The starting design is a 67-residue helical minibinder, modelled against a bacterial thioredoxin-like fold domain-containing protein.

Target sequence: MEITVIGIEPPCIRCHTALKRAYEVAQEFNEKVEVKKVAIHTPEAEKYGRVEAGHGIEAAGNVKPDREKLLKLLQELEELKKDEANKENLIDLRLKDLEEVLSPVKEKARQLGFLMTPVLVVNGQVKSADYVPSKEEIRAWIEIELKKCN

Starting design: MLSKEELEEFRKMAREPGESEEERFKRIVKKLKEKGLTINETIEVGEELYGMSYAVISQSIVVYWNQ

Structure prediction before any mutation:
Amino acid sequence: MEITVIGIEPPCIRCHTALKRAYEVAQEFNEKVEVKKVAIHTPEAEKYGRVEAGHGIEAAGNVKPDREKLLKLLQELEELKKDEANKENLIDLRLKDLEEVLSPVKEKARQLGFLMTPVLVVNGQVKSADYVPSKEEIRAWIEIELKKCN
Amino acid sequence: MLSKEELEEFRKMAREPGESEEERFKRIVKKLKEKGLTINETIEVGEELYGMSYAVISQSIVVYWNQ
């Protein structure tokens, strides 16, 4: 079975994290699960729907996130990356805050019918868009698909 | 702050043989940081170089800022 992660180039922190989690979870299932990265605005990405990054949605919807809140949050994320202790859990918390800062863009994406990156596709079916799924979510999707084979 | 000449220097930075676009981006961010730009100044330069919104390019810059 295959997981496709659709994102931008160069990757944003949300797309980077989604891909990392997909790889880490897929290794738990050895050779049964393959992970592939696909860029937006390619034929492969477009077969799943209207996939778009935040800047395309901002332009199409005339919407912008709060710049000061965004910069403050990104500076906090930068500081967290300097220390190793509890780094993954603290990064997860800050990613949730980032999703809140991006909420005007995410809501506009839904109104306009876009799948906002990162988009995760499991065995040809879109399972998530516009947020970074947890490892637990990804694992559950894989387990469901593998049960169908037995 | 970058001069117009310095900005054009970054616009002309071609990919090296075998270098991905991601690797080229990382190299640009590193050079901007080495010139003494703050992260906010680097984001503003990134908007100019890539034509992406502040919100999007800032998320890409943060991936590579401390590497």

The binder's fourth helix supplies most of the contacts, lying against target I13, H16, G54, H55, P65 and L74. Its second helix meets the target's P10–P11 loop, and its third reaches target R67 and L71. All structures and effects here are computed, not measured, by comparing how well predicted interfaces score. Each candidate is judged against the template, the best design so far. Substitutions always refer to binder residues.

The first candidate combines E22Y, Y54G, A55I and V62Y, and predicted affinity decreases sharply. No reliable binding mode emerges. Losing Y54's packing on target R67, or adding bulk beside target P65 and L74, may outweigh removing E22's charge near target E9.

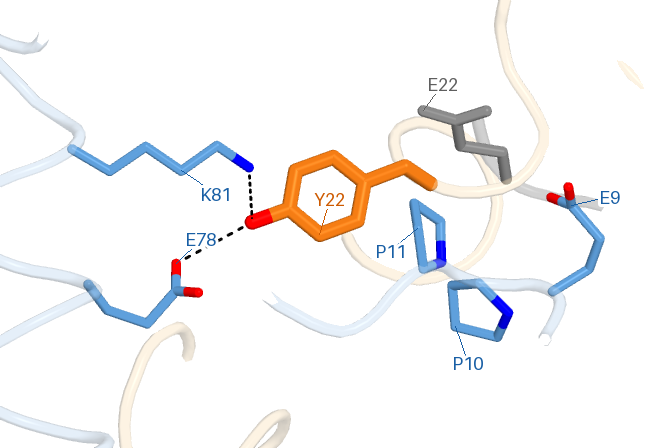
E22Y near target E9, P10 and P11, with the old side chain gray, the new one orange and target residues blue. Dashes in these pictures mark polar contacts in a single prediction; some don't hold up in repeat predictions, and the text doesn't count them.

With V56I alone, predicted binding is reduced. Valine rests on target G54 and H55, whereas the isoleucine version cannot be placed with confidence. The extra carbon may be hard to accommodate in this template.

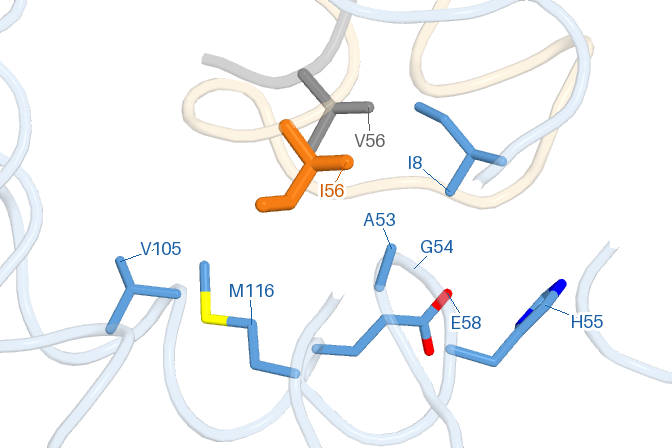
V56I beside target G54, H55 and E58.

N40K leaves predicted binding essentially unchanged. Lysine lies against target L71 as asparagine does, so its added charge brings no evident benefit, and the template stays.

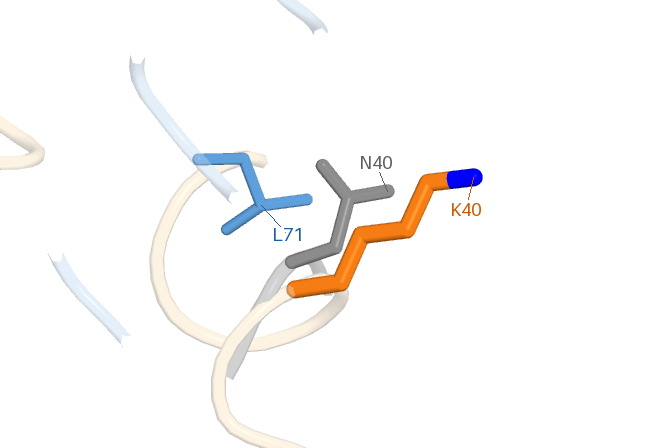
N40K beside target L71.

Together, F25V, S53T, Y54I and V56A are far inferior by the score, and the complex is uncertain. Three of them shrink side chains that cover target P10, R67 and H55, while S53T alters a hydrogen-bond partner of target E58. Lost surface coverage is a plausible cause.

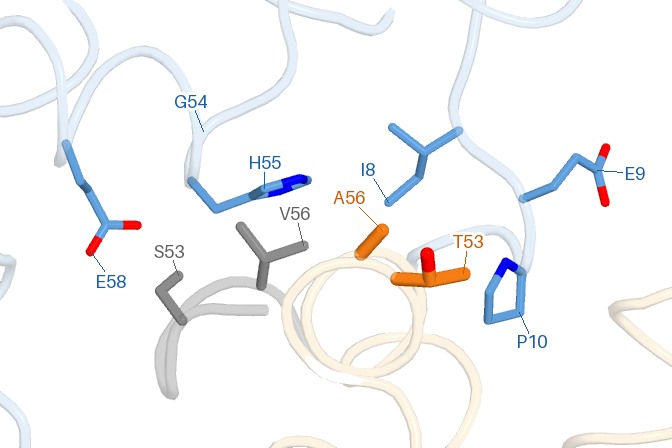
V56A and S53T laid onto the template's pose, near target G54, H55 and E58.

For I39E, G46A, Y54F and W65Y, predicted affinity drops steeply, with no dependable docking. I39E brings a negative charge near target E78 just as W65Y replaces that residue's hydrogen-bond partner. Repulsion is possible, but the four effects cannot be separated.

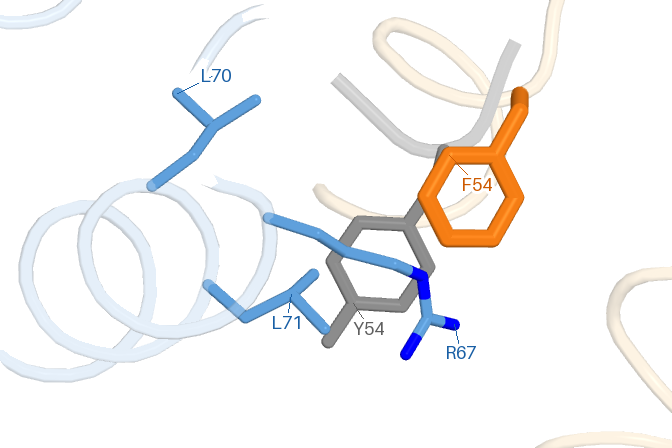
Y54F near target R67, L70 and L71.

W65N makes little difference to predicted binding. Tryptophan packs against target E78 and hydrogen-bonds to it, while asparagine only grazes it. The binder also sits differently, so this is not a clean test of that contact. The template keeps W65.

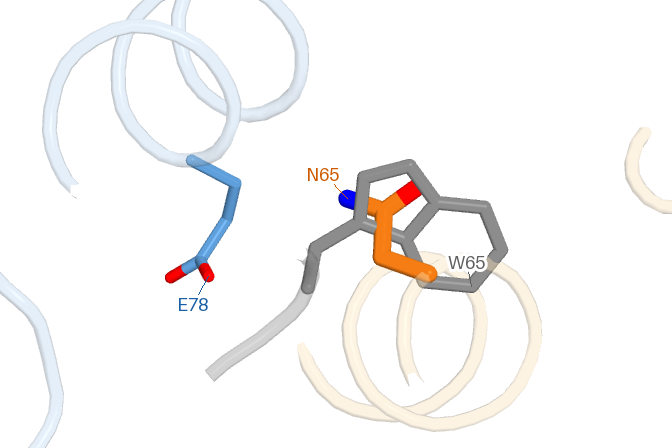
W65N beside target E78.

A candidate carrying N40E, Q59S, S60F and V63Y shows greatly reduced predicted binding and no trustworthy placement. In the template, Q59 and S60 hydrogen-bond to the backbone of target P10, P11 and I13, and V63 fits against I13 and H16. Two new aromatic rings could crowd this close approach.

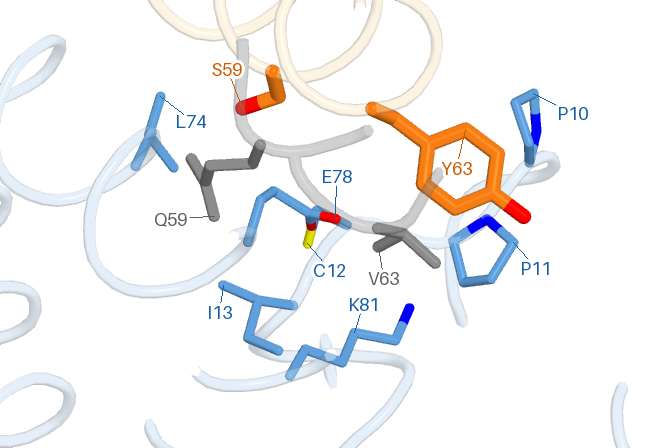
Q59S and V63Y near target P11, C12 and I13.

With I39M, predicted affinity increases. Isoleucine hardly reaches target Q75 and E78, but the longer, flexible methionine lies against both. This added packing probably accounts for the gain, which comes despite the loss of binder E47's salt bridge to target R67. The candidate becomes the template.

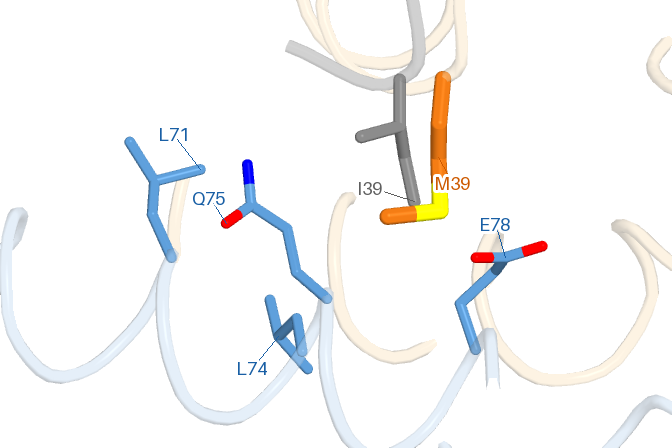
I39M beside target Q75 and E78.

Next come E22S, N40P, A55N and V56I, and predicted binding is improved. S22 hydrogen-bonds to target E9, replacing a glutamate of like charge. N55 keeps alanine's contact with target P65, adds L70 and hydrogen-bonds to E58. P40 and I56 retain their predecessors' partners. Elsewhere, the E47 salt bridge returns and binder Q59 reaches target R14 and L74, while binder S60 and V62 lose some contacts.

Neutral polar groups beside target glutamates make chemical sense, though no single substitution can take the credit. All four enter the template, including V56I, which was unfavorable alone in the starting design.

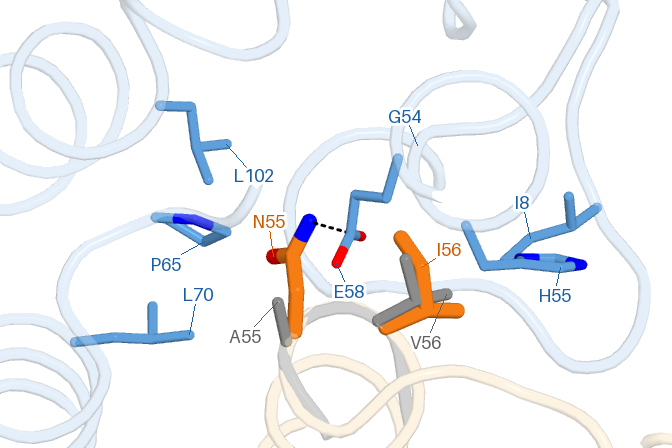
A55N and V56I among target G54, H55, E58, P65 and L70.

The set F25R, M52Q, V63G and Y64I is markedly inferior by the score, leaving the binder's position unresolved. It alters nonpolar contacts with target P10, P11, I13, H16 and H55 all at once. Glycine may also weaken the fourth helix.

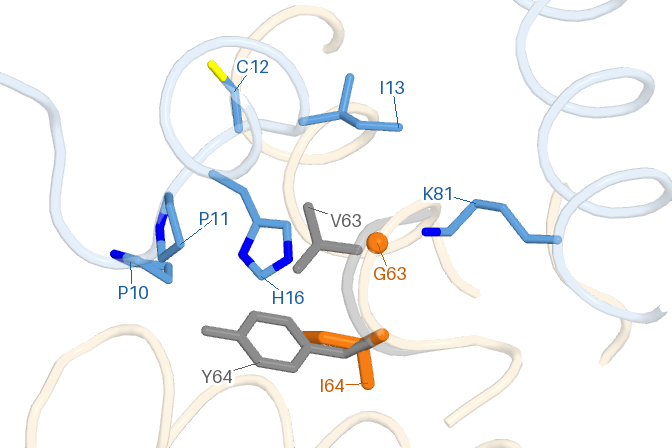
V63G and Y64I laid onto the template's pose, near target P11, I13 and H16.

V63M by itself causes a large decrease in predicted affinity. Methionine keeps valine's contacts with target I13 and H16 and adds C12, but binder M52 loses target P10 and binder N55 loses target L70. The longer side chain may push the helix out of its preferred seat.

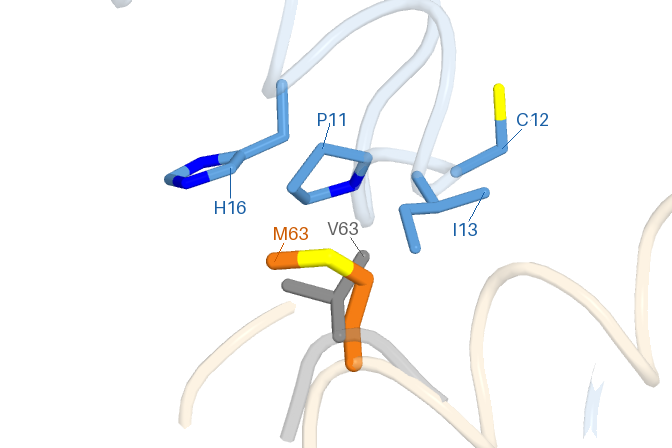
V63M beside target C12, I13 and H16.

Predicted binding holds about level with Y54H. Histidine still lies against target R67 but gives up tyrosine's contact with L70, suggesting that a smaller ring suffices. Tyrosine stays in the template.

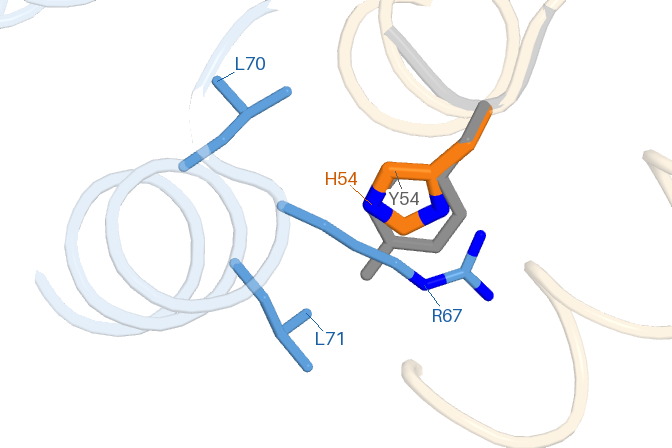
Y54H near target R67 and L70.

When S53D, Q59S, V62Y and W65R are combined, predicted binding is much reduced and no convincing complex forms. Aspartate puts a negative charge where serine hydrogen-bonds to target E58. Q59S also shortens a side chain spanning target C12, I13, R14 and L74. Either could contribute, as could the larger residue at 62.

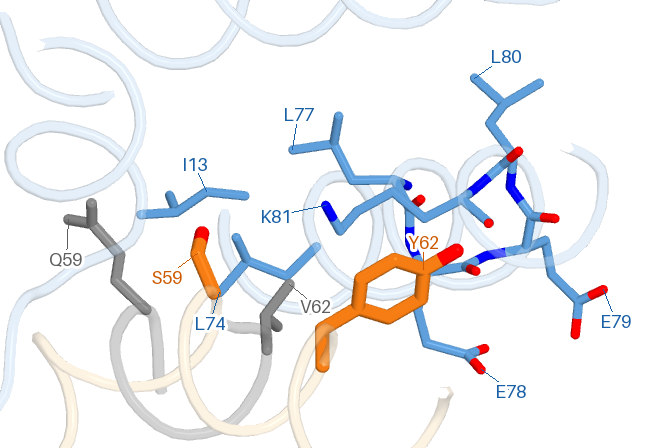
Q59S and V62Y laid onto the template's pose, near target I13, L74 and E78.

N55F is far inferior by the score. The ring keeps asparagine's packing partners and adds target G54 and L102, but it cannot hydrogen-bond to E58. Binder M52 and Q59 also lose target P10 and R14, respectively. Extra nonpolar contact apparently cannot make up for a lost polar partner and a shifted fit.

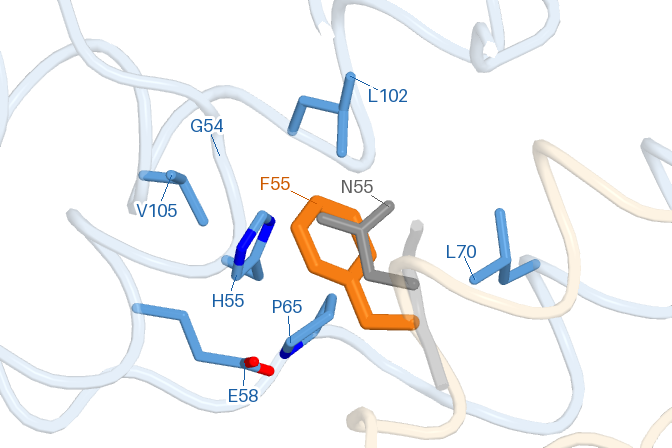
N55F among target G54, E58, P65, L70 and L102.

Predicted affinity falls heavily with S22E, M39L, I43M and E47K, and the model cannot settle on a placement. S22E restores a negative charge near target E9, and E47K turns the salt bridge with target R67 into a pairing of positive charges. Repulsion is a likely contributor.

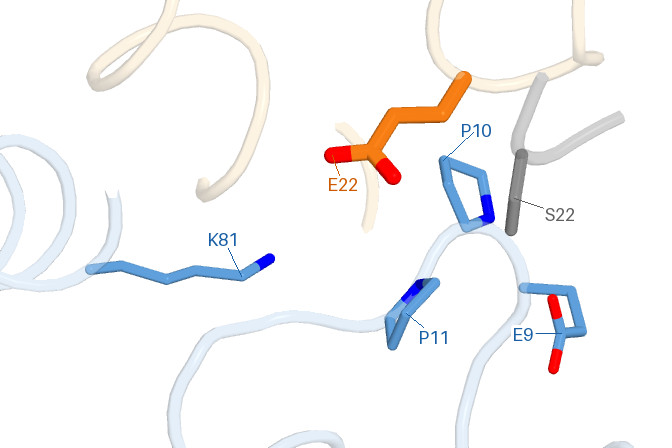
S22E near target E9, P10 and P11.

S58A improves predicted binding. Serine only brushes target L70 and L74, and alanine only L74, so direct contacts explain little. Alanine favors helices and may suit these leucines better than a hydroxyl does. Elsewhere, binder N66 gains a hydrogen bond to the backbone of target E78, while binder M52 and N55 lose some packing. This candidate is the new template.

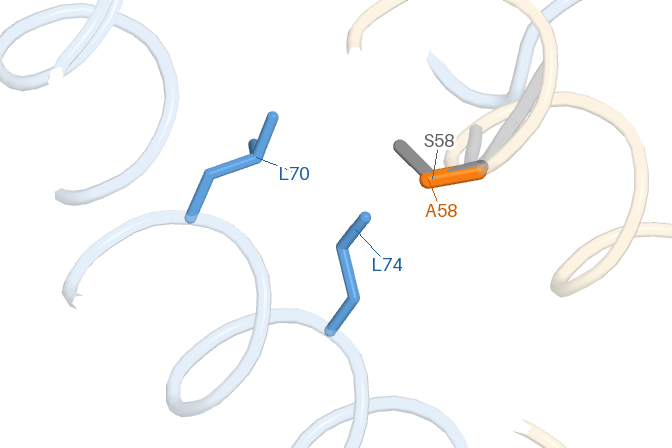
S58A near target L70 and L74.

With F25I, P40L, V62D and N66Q, predicted binding is severely reduced and the arrangement is unreliable. V62D places a charge against nonpolar target L74, and N66Q lengthens a side chain that hydrogen-bonds to E78. Both are plausible costs, though neither is tested alone.

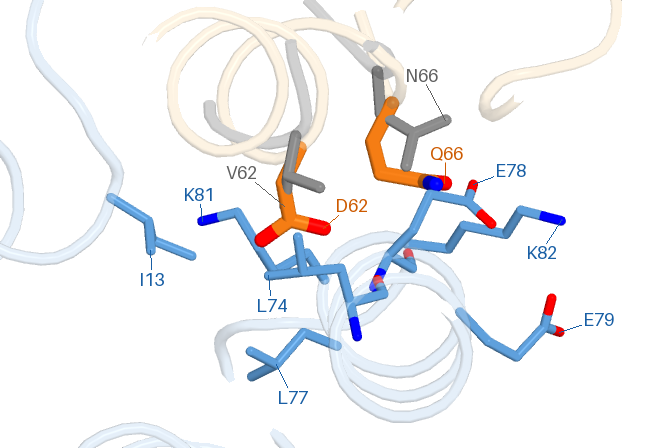
V62D and N66Q laid onto the template's pose, near target L74, E78 and K82.

Reverting with M39I leaves predicted affinity about the same. Isoleucine packs on target E78 but not Q75. Binder M52 and V62 gain contacts, while S22 loses its packing on target P10 and Q59 its backbone hydrogen bond to I13. Methionine's earlier advantage therefore seems to depend on context. The template retains M39.

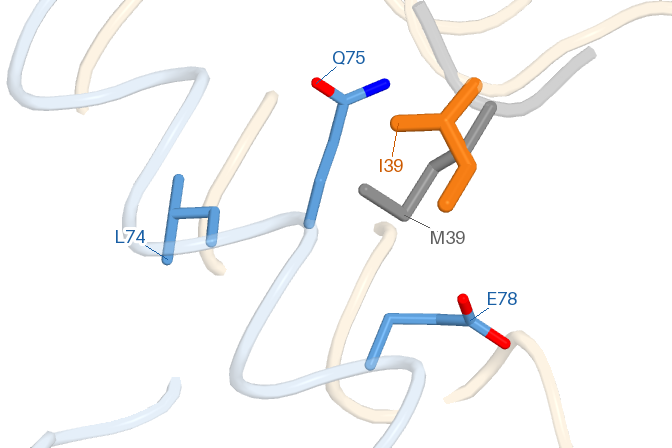
M39I beside target Q75 and E78.

The best design overall carries E22S, I39M, N40P, A55N, V56I and S58A. It is far superior to the start by the score, and its interface is predicted with confidence.

Final design: MLSKEELEEFRKMAREPGESESERFKRIVKKLKEKGLTMPETIEVGEELYGMSYNIIAQSIVVYWNQ

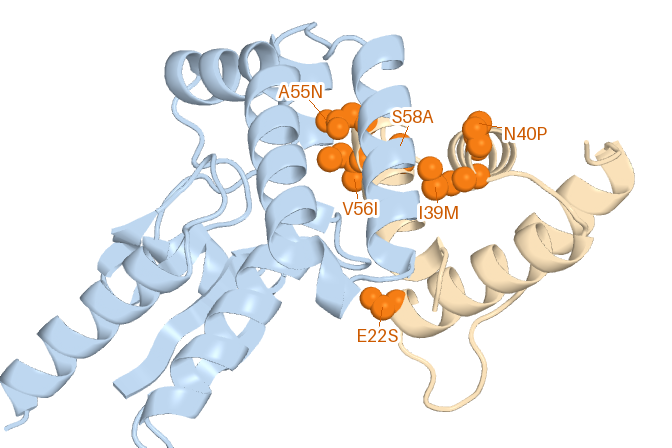
The final complex, with the target pale blue, the binder pale orange and side chains that differ from the start as orange spheres.

Against this target, the predictions favor a closely seated fourth helix. Binder Q59 and S60 hydrogen-bond to the backbone of target I13 and P11, while compact nonpolar residues at 56, 62 and 63 cover target G54, H55, L74, I13 and H16. Alanine is preferred over serine at 58, and aromatic F25 and Y64 rest on target P10 and P11.

The target's acidic residues appear to suit neutral hydrogen-bonding partners: binder S22 for target E9, S53 and N55 for E58, and N66 for E78. Binder E47 complements target R67, although one gain occurs without that salt bridge. Binder positions 39, 40, 54 and 65 tolerate the alternatives tried singly.

The clearest things to avoid are methionine at 63 and phenylalanine at 55, which each touch more of the target yet lower predicted affinity. Like charges near target E9, E58, E78 or R67, and a charge against L74, also look unfavorable, though that evidence comes only from combined substitutions.